The target is a winged helix-turn-helix transcriptional regulator.

Target sequence: MNVYILYMEADRSIFVETFGGAPYVRVLDFLLTFRDFDYSKSQVAKEAGVARATIEKIWKTLLNKGFIAKTRIIGRATMYKLNTKNPEIKALLELDFKISQAKTEEAFNKDKQKILA

Starting binder sequence: NKKEIKKELKSLESTLKEYYSKYKEIFVEKLGYTEEEFEKYFYTDIDHVRLIMRRYKELEKKLQ

The predicted pose of the binder on its target:
């Protein structure tokens, strides 16, 4: 069993459950979930369970698309944050919330039906 | 370092407040849950809340 299989079987977000647990999606999921703080590339790789070589490609893509932005430097580490001013990121945040809302409403409705039955 | 951990903890609290307001509007105001029912489920059954709380607890341990 490799790291990717363990990550997919753990307490996954609805975003990963919906779109699959490919490294790019896992990185986006972390950034969308923890959007109010900045992180180093290495921190994101560790938390999303993504290999060092793989995160290099993903990071270049995120920067090129304007999905993340540099915030500050702490020692030797450059910190980055989800660019919540980017219209595509705003759409992803809204999608992520709506997917989570729909699943939560479904679960609560099933609980109400059980109670009334 | 502890200063950065405390900053992240505050950011997680801010995100939780945002989710609390959004989900309260849906479940209490639209779906008719009592605030007590909502409070019971908010911290256990909402995906993003569970993930944020897990990281919150992880970071609290690092302040030891």
């Amino acid at each position: 069993m490799n790291v990717y299989i363990l990550y997919m079987e753990a307490d996954r977000s609805i975003f990963v459950e919906t779109f699959g647990g490919a490294p790019y999606v896992r990185v986006l999921d972390f950034l969308l979930t923890f959007r109010d703080f900045d992180y180093s590339k290495s921190q994101v790789a560790k938390e999303a369970g993504v290999a060092r070589a793989t995160i290099e490609k993903i990071w270049k893509t995120l920067l090129n698309k304007g999905f993340i932005a540099k915030t500050r430097i702490i020692g030797r580490a450059t910190m980055y944050k989800l660019n919540t001013k980017n219209p595509e990121i705003k759409a992803l945040l809204e999608l992520d919330f709506k997917i989570s809302q729909a699943k939560t409403e479904e679960a609560f409705n099933k609980d109400k039906q059980k109670i009334l039955a | 370092n502890k200063k950065e951990i405390k900053k992240e903890l505050k950011s997680l609290e801010s995100t939780l407040k945002e989710y609390y307001s959004k989900y309260k509007e849906i479940f209490v105001e639209k779906l008719g849950y009592t605030e007590e029912e909502f409070e019971k489920y908010f911290y256990t059954d909402i995906d993003h809340v569970r993930l944020i709380m897990r990281r919150y607890k992880e970071l609290e341990k690092k302040l030891q």

Every structure and every change in binding described here is computed, and none is measured.

## I46V

Binder Ile46 sits in a loop and rests against target Thr104. What does I46V do to predicted binding? Very little, and we keep the starting design. Valine only grazes target Ser100 and Thr104, which suggests that the extra carbon of isoleucine contributes little.

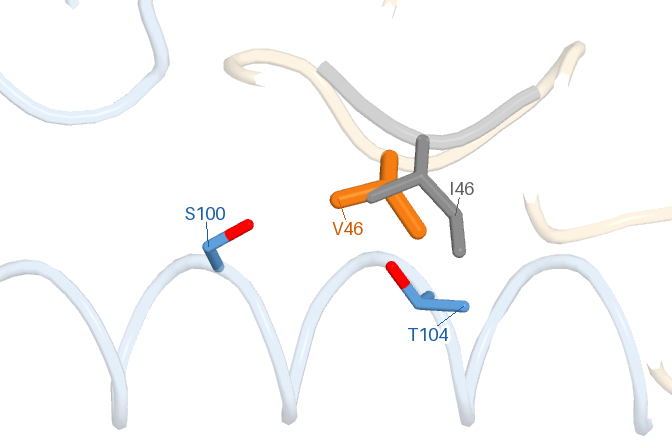
I46V is shown beside target Ser100 and Thr104, with the old side chain gray, the new one orange and target residues blue. The close-ups each come from a single predicted structure, whose polar contacts are dashed; only those that persist from model to model count as bonds in the text.

## D47N

Asp47, in the binder's third helix, lies against target Ser13 and Ile14 and hydrogen-bonds to the Ile14 backbone. How does D47N affect affinity? Predicted affinity falls sharply, and the substitution is dropped. The mutant cannot be placed reliably on the target. Asparagine is nearly the same size as aspartate, so the charge, or the carboxylate's strength as a hydrogen-bond acceptor, probably matters.

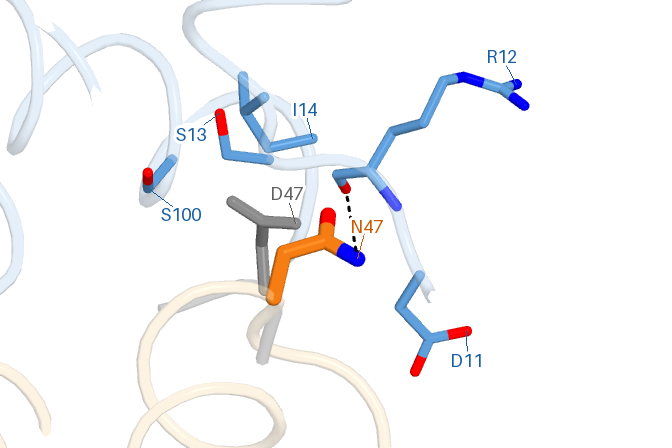
D47N is shown with target Asp11, Arg12, Ser13, Ile14 and Ser100.

## Y23K

Tyr23, in the binder's first helix, touches target Phe97 and Gln101 and hydrogen-bonds to Ser100. Does the Y23K mutant hold on more tightly? The prediction says yes, and it becomes the best design so far.

Lysine keeps the Phe97 contact and the Ser100 bond. Elsewhere, binder His48 and Ile52 engage target Thr33 as binder Leu51 leaves it. Binder Glu4 loses target Ile74, and binder Glu58 escapes the like charge of target Glu47. The gain may come from this wider adjustment.

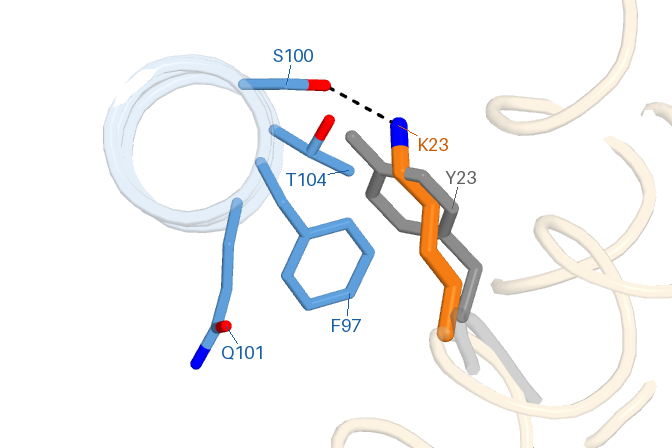
Y23K is shown with target Phe97, Ser100, Gln101 and Thr104.

## L31R/Y41F

Binder Leu31, in the first helix, brushes target Glu105. Binder Tyr41, in the second, contacts target Phe108 and hydrogen-bonds to Asp111. What does L31R/Y41F do to binding? It is predicted to impair it severely, so neither substitution stays. No dependable complex emerges. Losing the tyrosine hydroxyl is a plausible cause, but this mutant alone cannot separate the two changes.

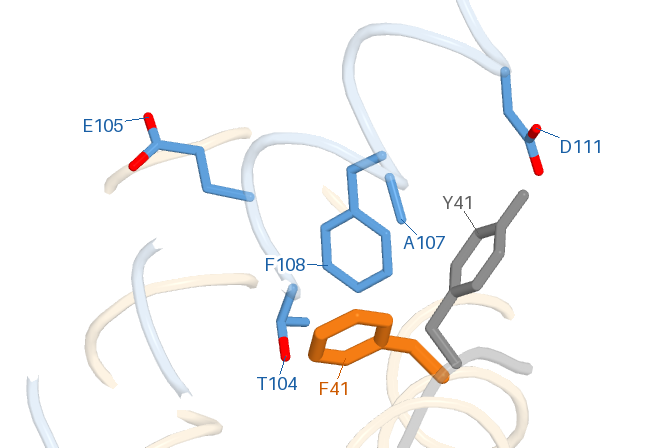
Y41F is laid onto the earlier design's pose, near target Thr104, Phe108 and Asp111.

## Y33T/F38R

Tyr33, in a binder loop, leans on target Phe108 and Lys112 and hydrogen-bonds to Asn109. Binder Phe38, in the second helix, just reaches Phe108. What happens to affinity with Y33T/F38R? Computed affinity drops steeply, and the pair is set aside. The bound arrangement is uncertain. Removing both rings may leave Phe108 poorly covered, though we cannot assign the loss to either one.

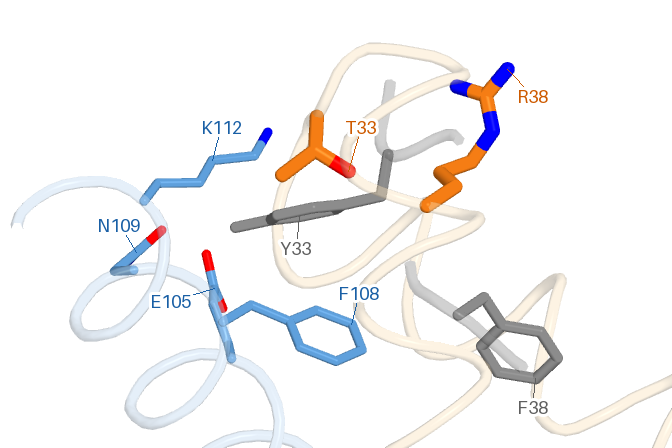
Y33T/F38R is laid onto the earlier design's pose, beside target Glu105, Phe108, Asn109 and Lys112.

## I26L/I46K

Binder Ile26, in the first helix, contacts target Phe97 and Gln101, while binder Ile46 now skims target Ala10, Arg12 and Ile14. Does I26L/I46K tighten the grip? No, the modelled grip loosens, and both isoleucines stay.

Lys46 forms a salt bridge with target Glu17 and a backbone-to-backbone hydrogen bond with Ile14, but Leu26 retains only Gln101. Lost packing on Phe97 may outweigh the new bonds, although neither substitution is tested alone.

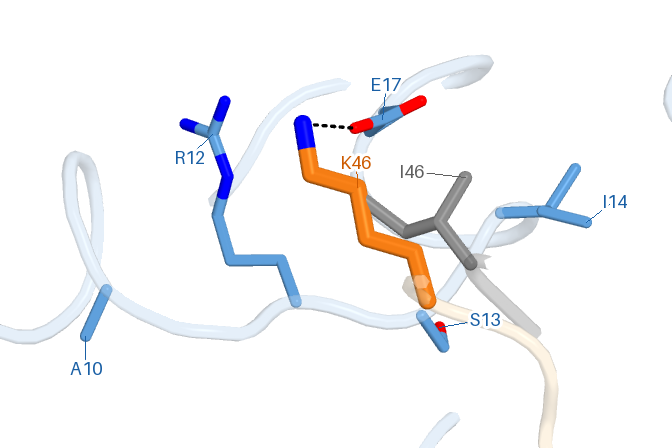
I46K is shown with target Ala10, Arg12, Ser13, Ile14 and Glu17.

## D45E

Asp45, in a binder loop, hydrogen-bonds to target Thr104. What does D45E mean for binding? A large predicted loss, so aspartate remains. There is no trustworthy structure from which to read new contacts. Since the charge is unchanged, the likely difficulty is the longer side chain, which may fit poorly here or disturb the loop.

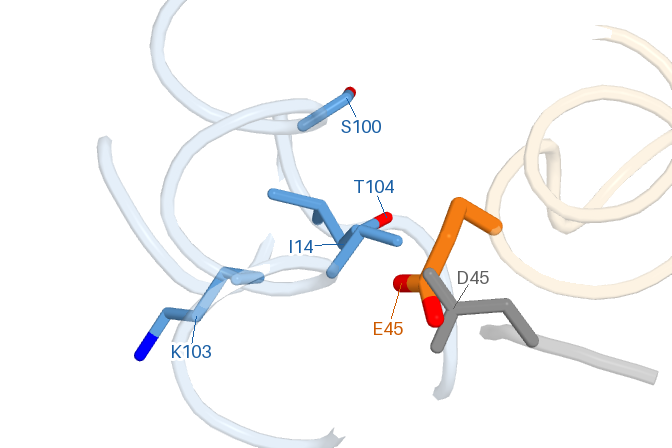
D45E is shown with target Ile14, Ser100, Lys103 and Thr104.

## K22P/R54S

Binder Lys22, in the first helix, lies against target Phe97, and binder Arg54, in the third, forms a salt bridge with target Asp11. How does affinity respond to K22P/R54S? It is predicted to fall a long way, and we keep neither change. The mutant finds no convincing position on the target. Proline tends to break helices and serine cannot form a salt bridge, so either could be responsible.

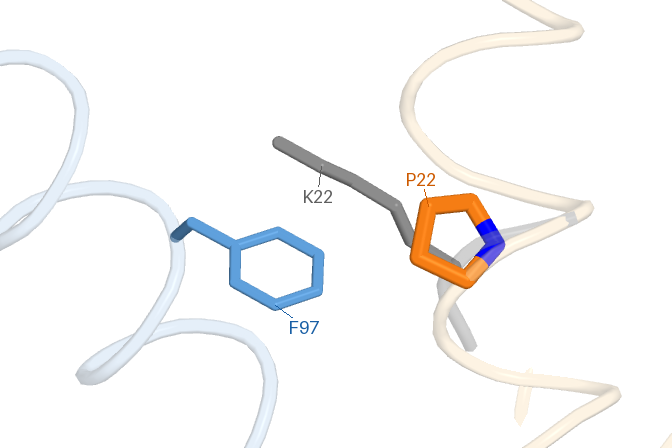
K22P is laid onto the earlier design's pose, next to target Phe97.

## Y41F

Return to binder Tyr41, which touches target Phe108 and Asp111 and hydrogen-bonds to the latter. Does Y41F alone give a firmer hold? No, the predicted hold is far weaker, and tyrosine stays. Again the complex is unresolved. Only the hydroxyl has gone, which points to the value of a polar group facing Asp111. This substitution could account for the L31R/Y41F result, though that does not show L31R to be harmless.

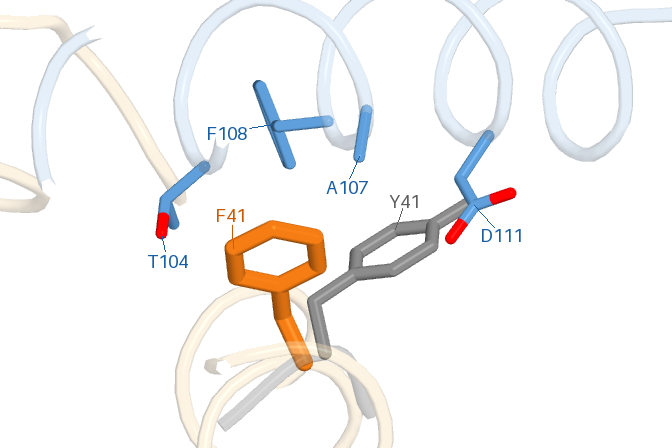
Y41F is shown with target Thr104, Ala107, Phe108 and Asp111.

## K7F

Lys7, in the binder's first helix, sits near another positive charge, target Arg72. What does K7F do to binding? It greatly weakens predicted binding and is discarded. We might expect relief from removing a repulsion, yet no reliable bound structure appears. The contacts do not explain this loss.

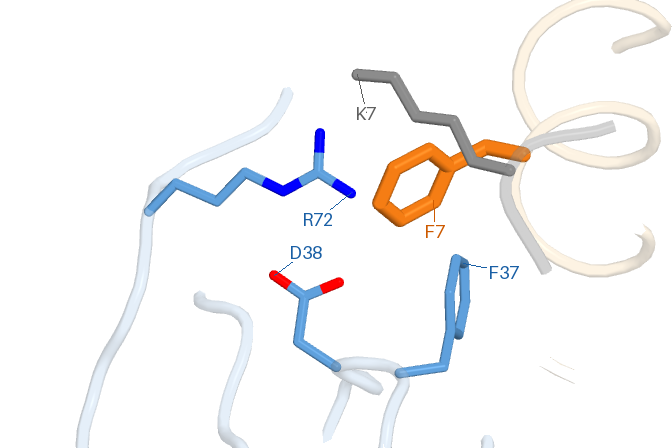
K7F is shown with target Phe37, Asp38 and Arg72.

## K22R

Binder Lys22 rests on target Phe97. What effect does K22R have on affinity? Predicted affinity rises, making Y23K/K22R the best design so far.

Arginine keeps the Phe97 contact and adds a salt bridge to target Glu94, so its longer reach is the likely advantage. Binder Glu4 and Lys7 also regain target Ile74 and Phe37, respectively. Meanwhile, binder Lys23 loses its bond to target Ser100, and binder His48 and Ile52 release target Thr33.

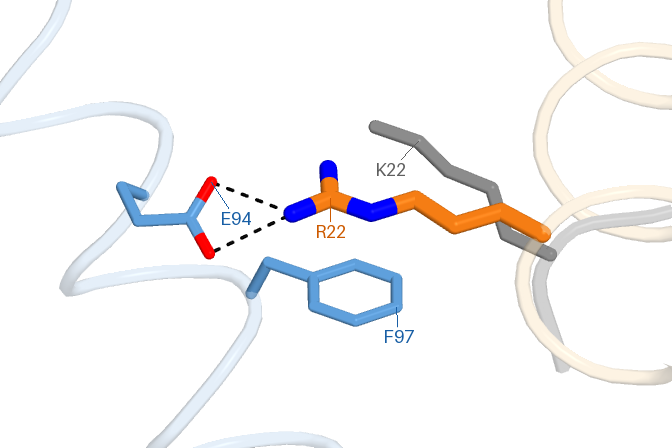
K22R is shown with target Glu94 and Phe97.

## R22L

Binder Arg22 now engages both Glu94 and Phe97 on the target. Does the R22L mutant cling more tightly? No, its computed grip is much looser, and arginine stays. Its placement is uncertain. Leucine could in principle cover an aromatic ring, but it cannot pair with glutamate, so this position seems to need a long, positive side chain.

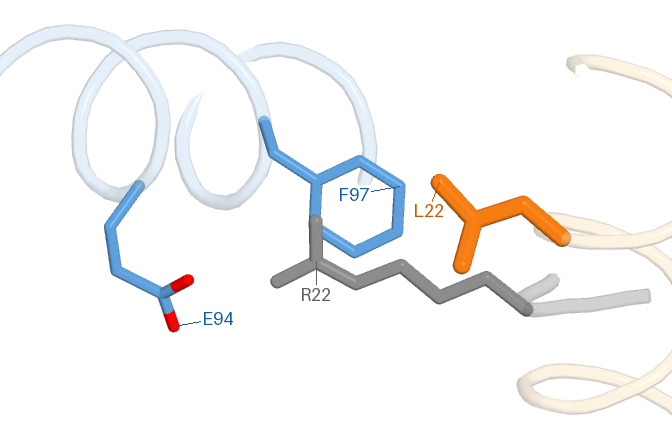
R22L is shown with target Glu94 and Phe97.

## Y41R

In the best design so far, binder Tyr41 lies against target Thr104 and Phe108. What does Y41R do to binding? Nothing discernible in the prediction, so it is not adopted here. Arginine keeps the Phe108 contact and forms a salt bridge with target Asp111. Compare phenylalanine: tyrosine and arginine both combine a packing surface with a polar tip, which may be why both are tolerated.

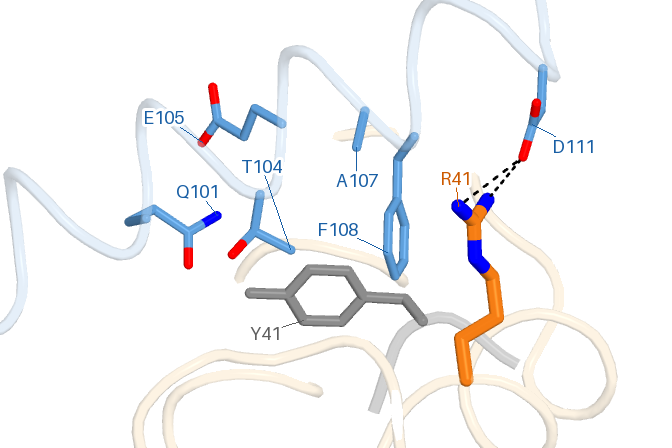
Y41R is shown with target residues including Thr104, Phe108 and Asp111.

## Y33F

Binder Tyr33 contacts target Phe108 and Lys112 and hydrogen-bonds to Asn109. Where does Y33F take affinity? Far down, by the computation, so tyrosine is retained.

The ring still meets Phe108, but the Asn109 and Lys112 contacts disappear. Binder Arg50 gains a bond to the backbone of target Ala10, while binder Glu4 and Lys7 lose their packing. The hydroxyl probably helps fix this loop against the target helix.

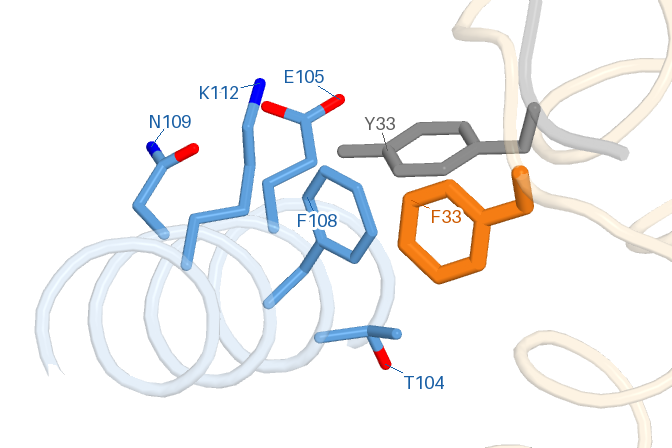
Y33F is shown with target residues including Phe108, Asn109 and Lys112.

## K7L

Binder Lys7 now touches target Phe37 while remaining near Arg72. Does K7L strengthen the hold? No, the modelled hold weakens greatly, and lysine stays.

Leucine preserves the Phe37 contact, binder His48 gains target Thr33, and binder Glu4 loses target Ile74. These shifts hardly explain so large a loss. With phenylalanine also faring badly, the position may simply be unsuited to hydrophobic residues.

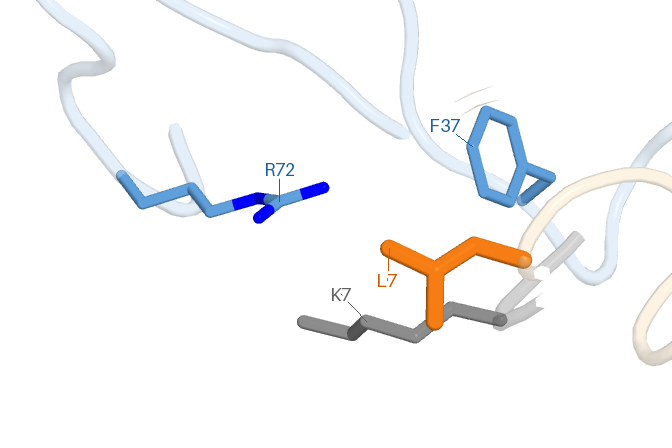
K7L is shown with target Phe37 and Arg72.

## K23F

Binder Lys23 currently touches only target Phe97. What does K23F mean for binding? Predicted binding is about the same, so we keep lysine. The ring contacts target Phe97, Ser100 and Gln101. Binder Asp47 gains a salt bridge to target Lys103, but loses packing on target Ile14 and approaches the like charge of Glu17. These gains and losses may cancel.

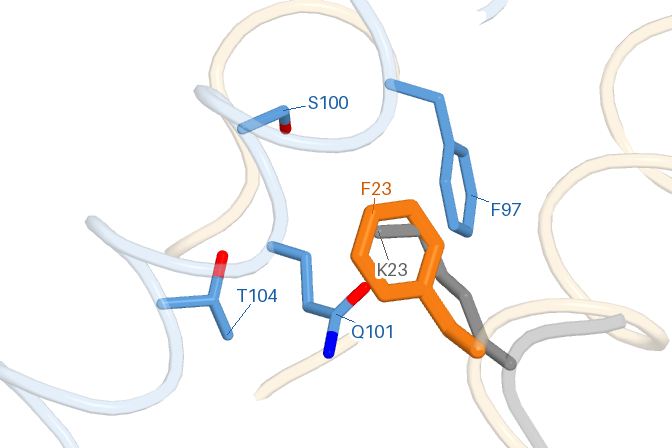
K23F is shown with target Phe97, Ser100, Gln101 and Thr104.

## Y41R/L51I

Binder Tyr41 rests on target Thr104 and Phe108, and binder Leu51, in the third helix, on target Ser13 and Thr33. How does Y41R/L51I affect affinity? Predicted affinity increases, and both substitutions join the best design so far.

Arg41 contacts target Phe108, pairs with Asp111 and hydrogen-bonds to the Ala107 backbone. Ile51 keeps Ser13 and trades Thr33 for target Phe34, while binder Ile52 takes up Thr33. Binder Asp45 reaches Phe108 but also nears the negative Asp111. Since Y41R alone makes little difference, L51I seems to tip the balance, either by itself or in cooperation with arginine.

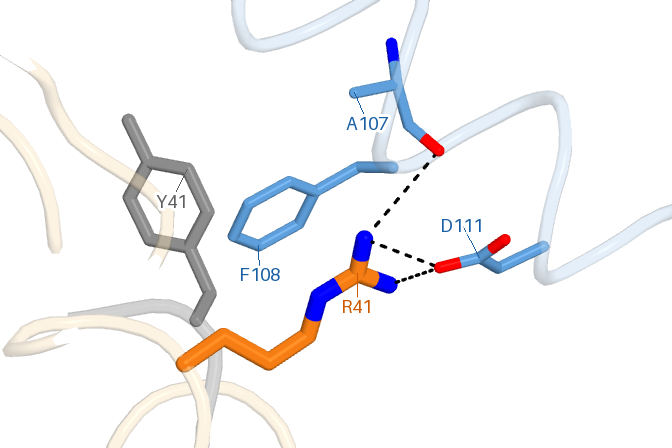
Y41R is shown with target Ala107, Phe108 and Asp111, with the old binder laid onto the new pose.

## E18M

Glu18, in the binder's first helix, forms a salt bridge with target Arg35 and lies near the negative Asp36. Does the E18M mutant grip more tightly? No, its predicted grip is far weaker, and glutamate stays. No clear binding arrangement emerges. The salt bridge is probably worth more than any relief from the neighboring repulsion.

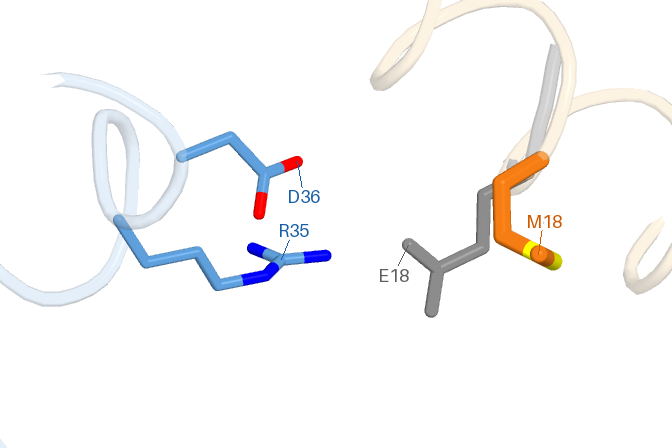
E18M is laid onto the earlier design's pose, beside target Arg35 and Asp36.

## What does this target want?

The best design overall carries K22R/Y23K/Y41R/L51I. Its interface is modelled with confidence, and it is predicted to bind far better than the starting design.

Final binder sequence: NKKEIKKELKSLESTLKEYYSRKKEIFVEKLGYTEEEFEKRFYTDIDHVRIIMRRYKELEKKLQ

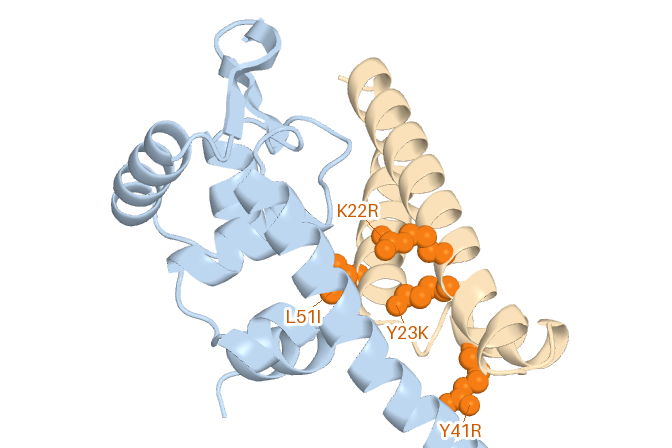
The final complex is shown with the target pale blue, the binder pale orange and the side chains that differ from the start as orange spheres.

Along the binder's first helix, the predictions favor glutamate at 18 opposite target Arg35, and arginine at 22 to span target Glu94 and Phe97. Lysine suits position 7. At 23, lysine improves on tyrosine, although phenylalanine does about as well as lysine once Arg22 is present.

Around target Phe108, they favor side chains that both pack and offer a polar tip: tyrosine at binder position 33, and arginine or tyrosine at 41. Further along the binder, they favor aspartate at 45 and 47 and, alongside Arg41, isoleucine at 51 against target Ser13 and Phe34.

What should we avoid? The predictions argue against hydrophobic replacements at binder positions 7, 18 and 22, and against several changes that look conservative: phenylalanine for tyrosine at 33 or 41, glutamate at 45, and asparagine at 47.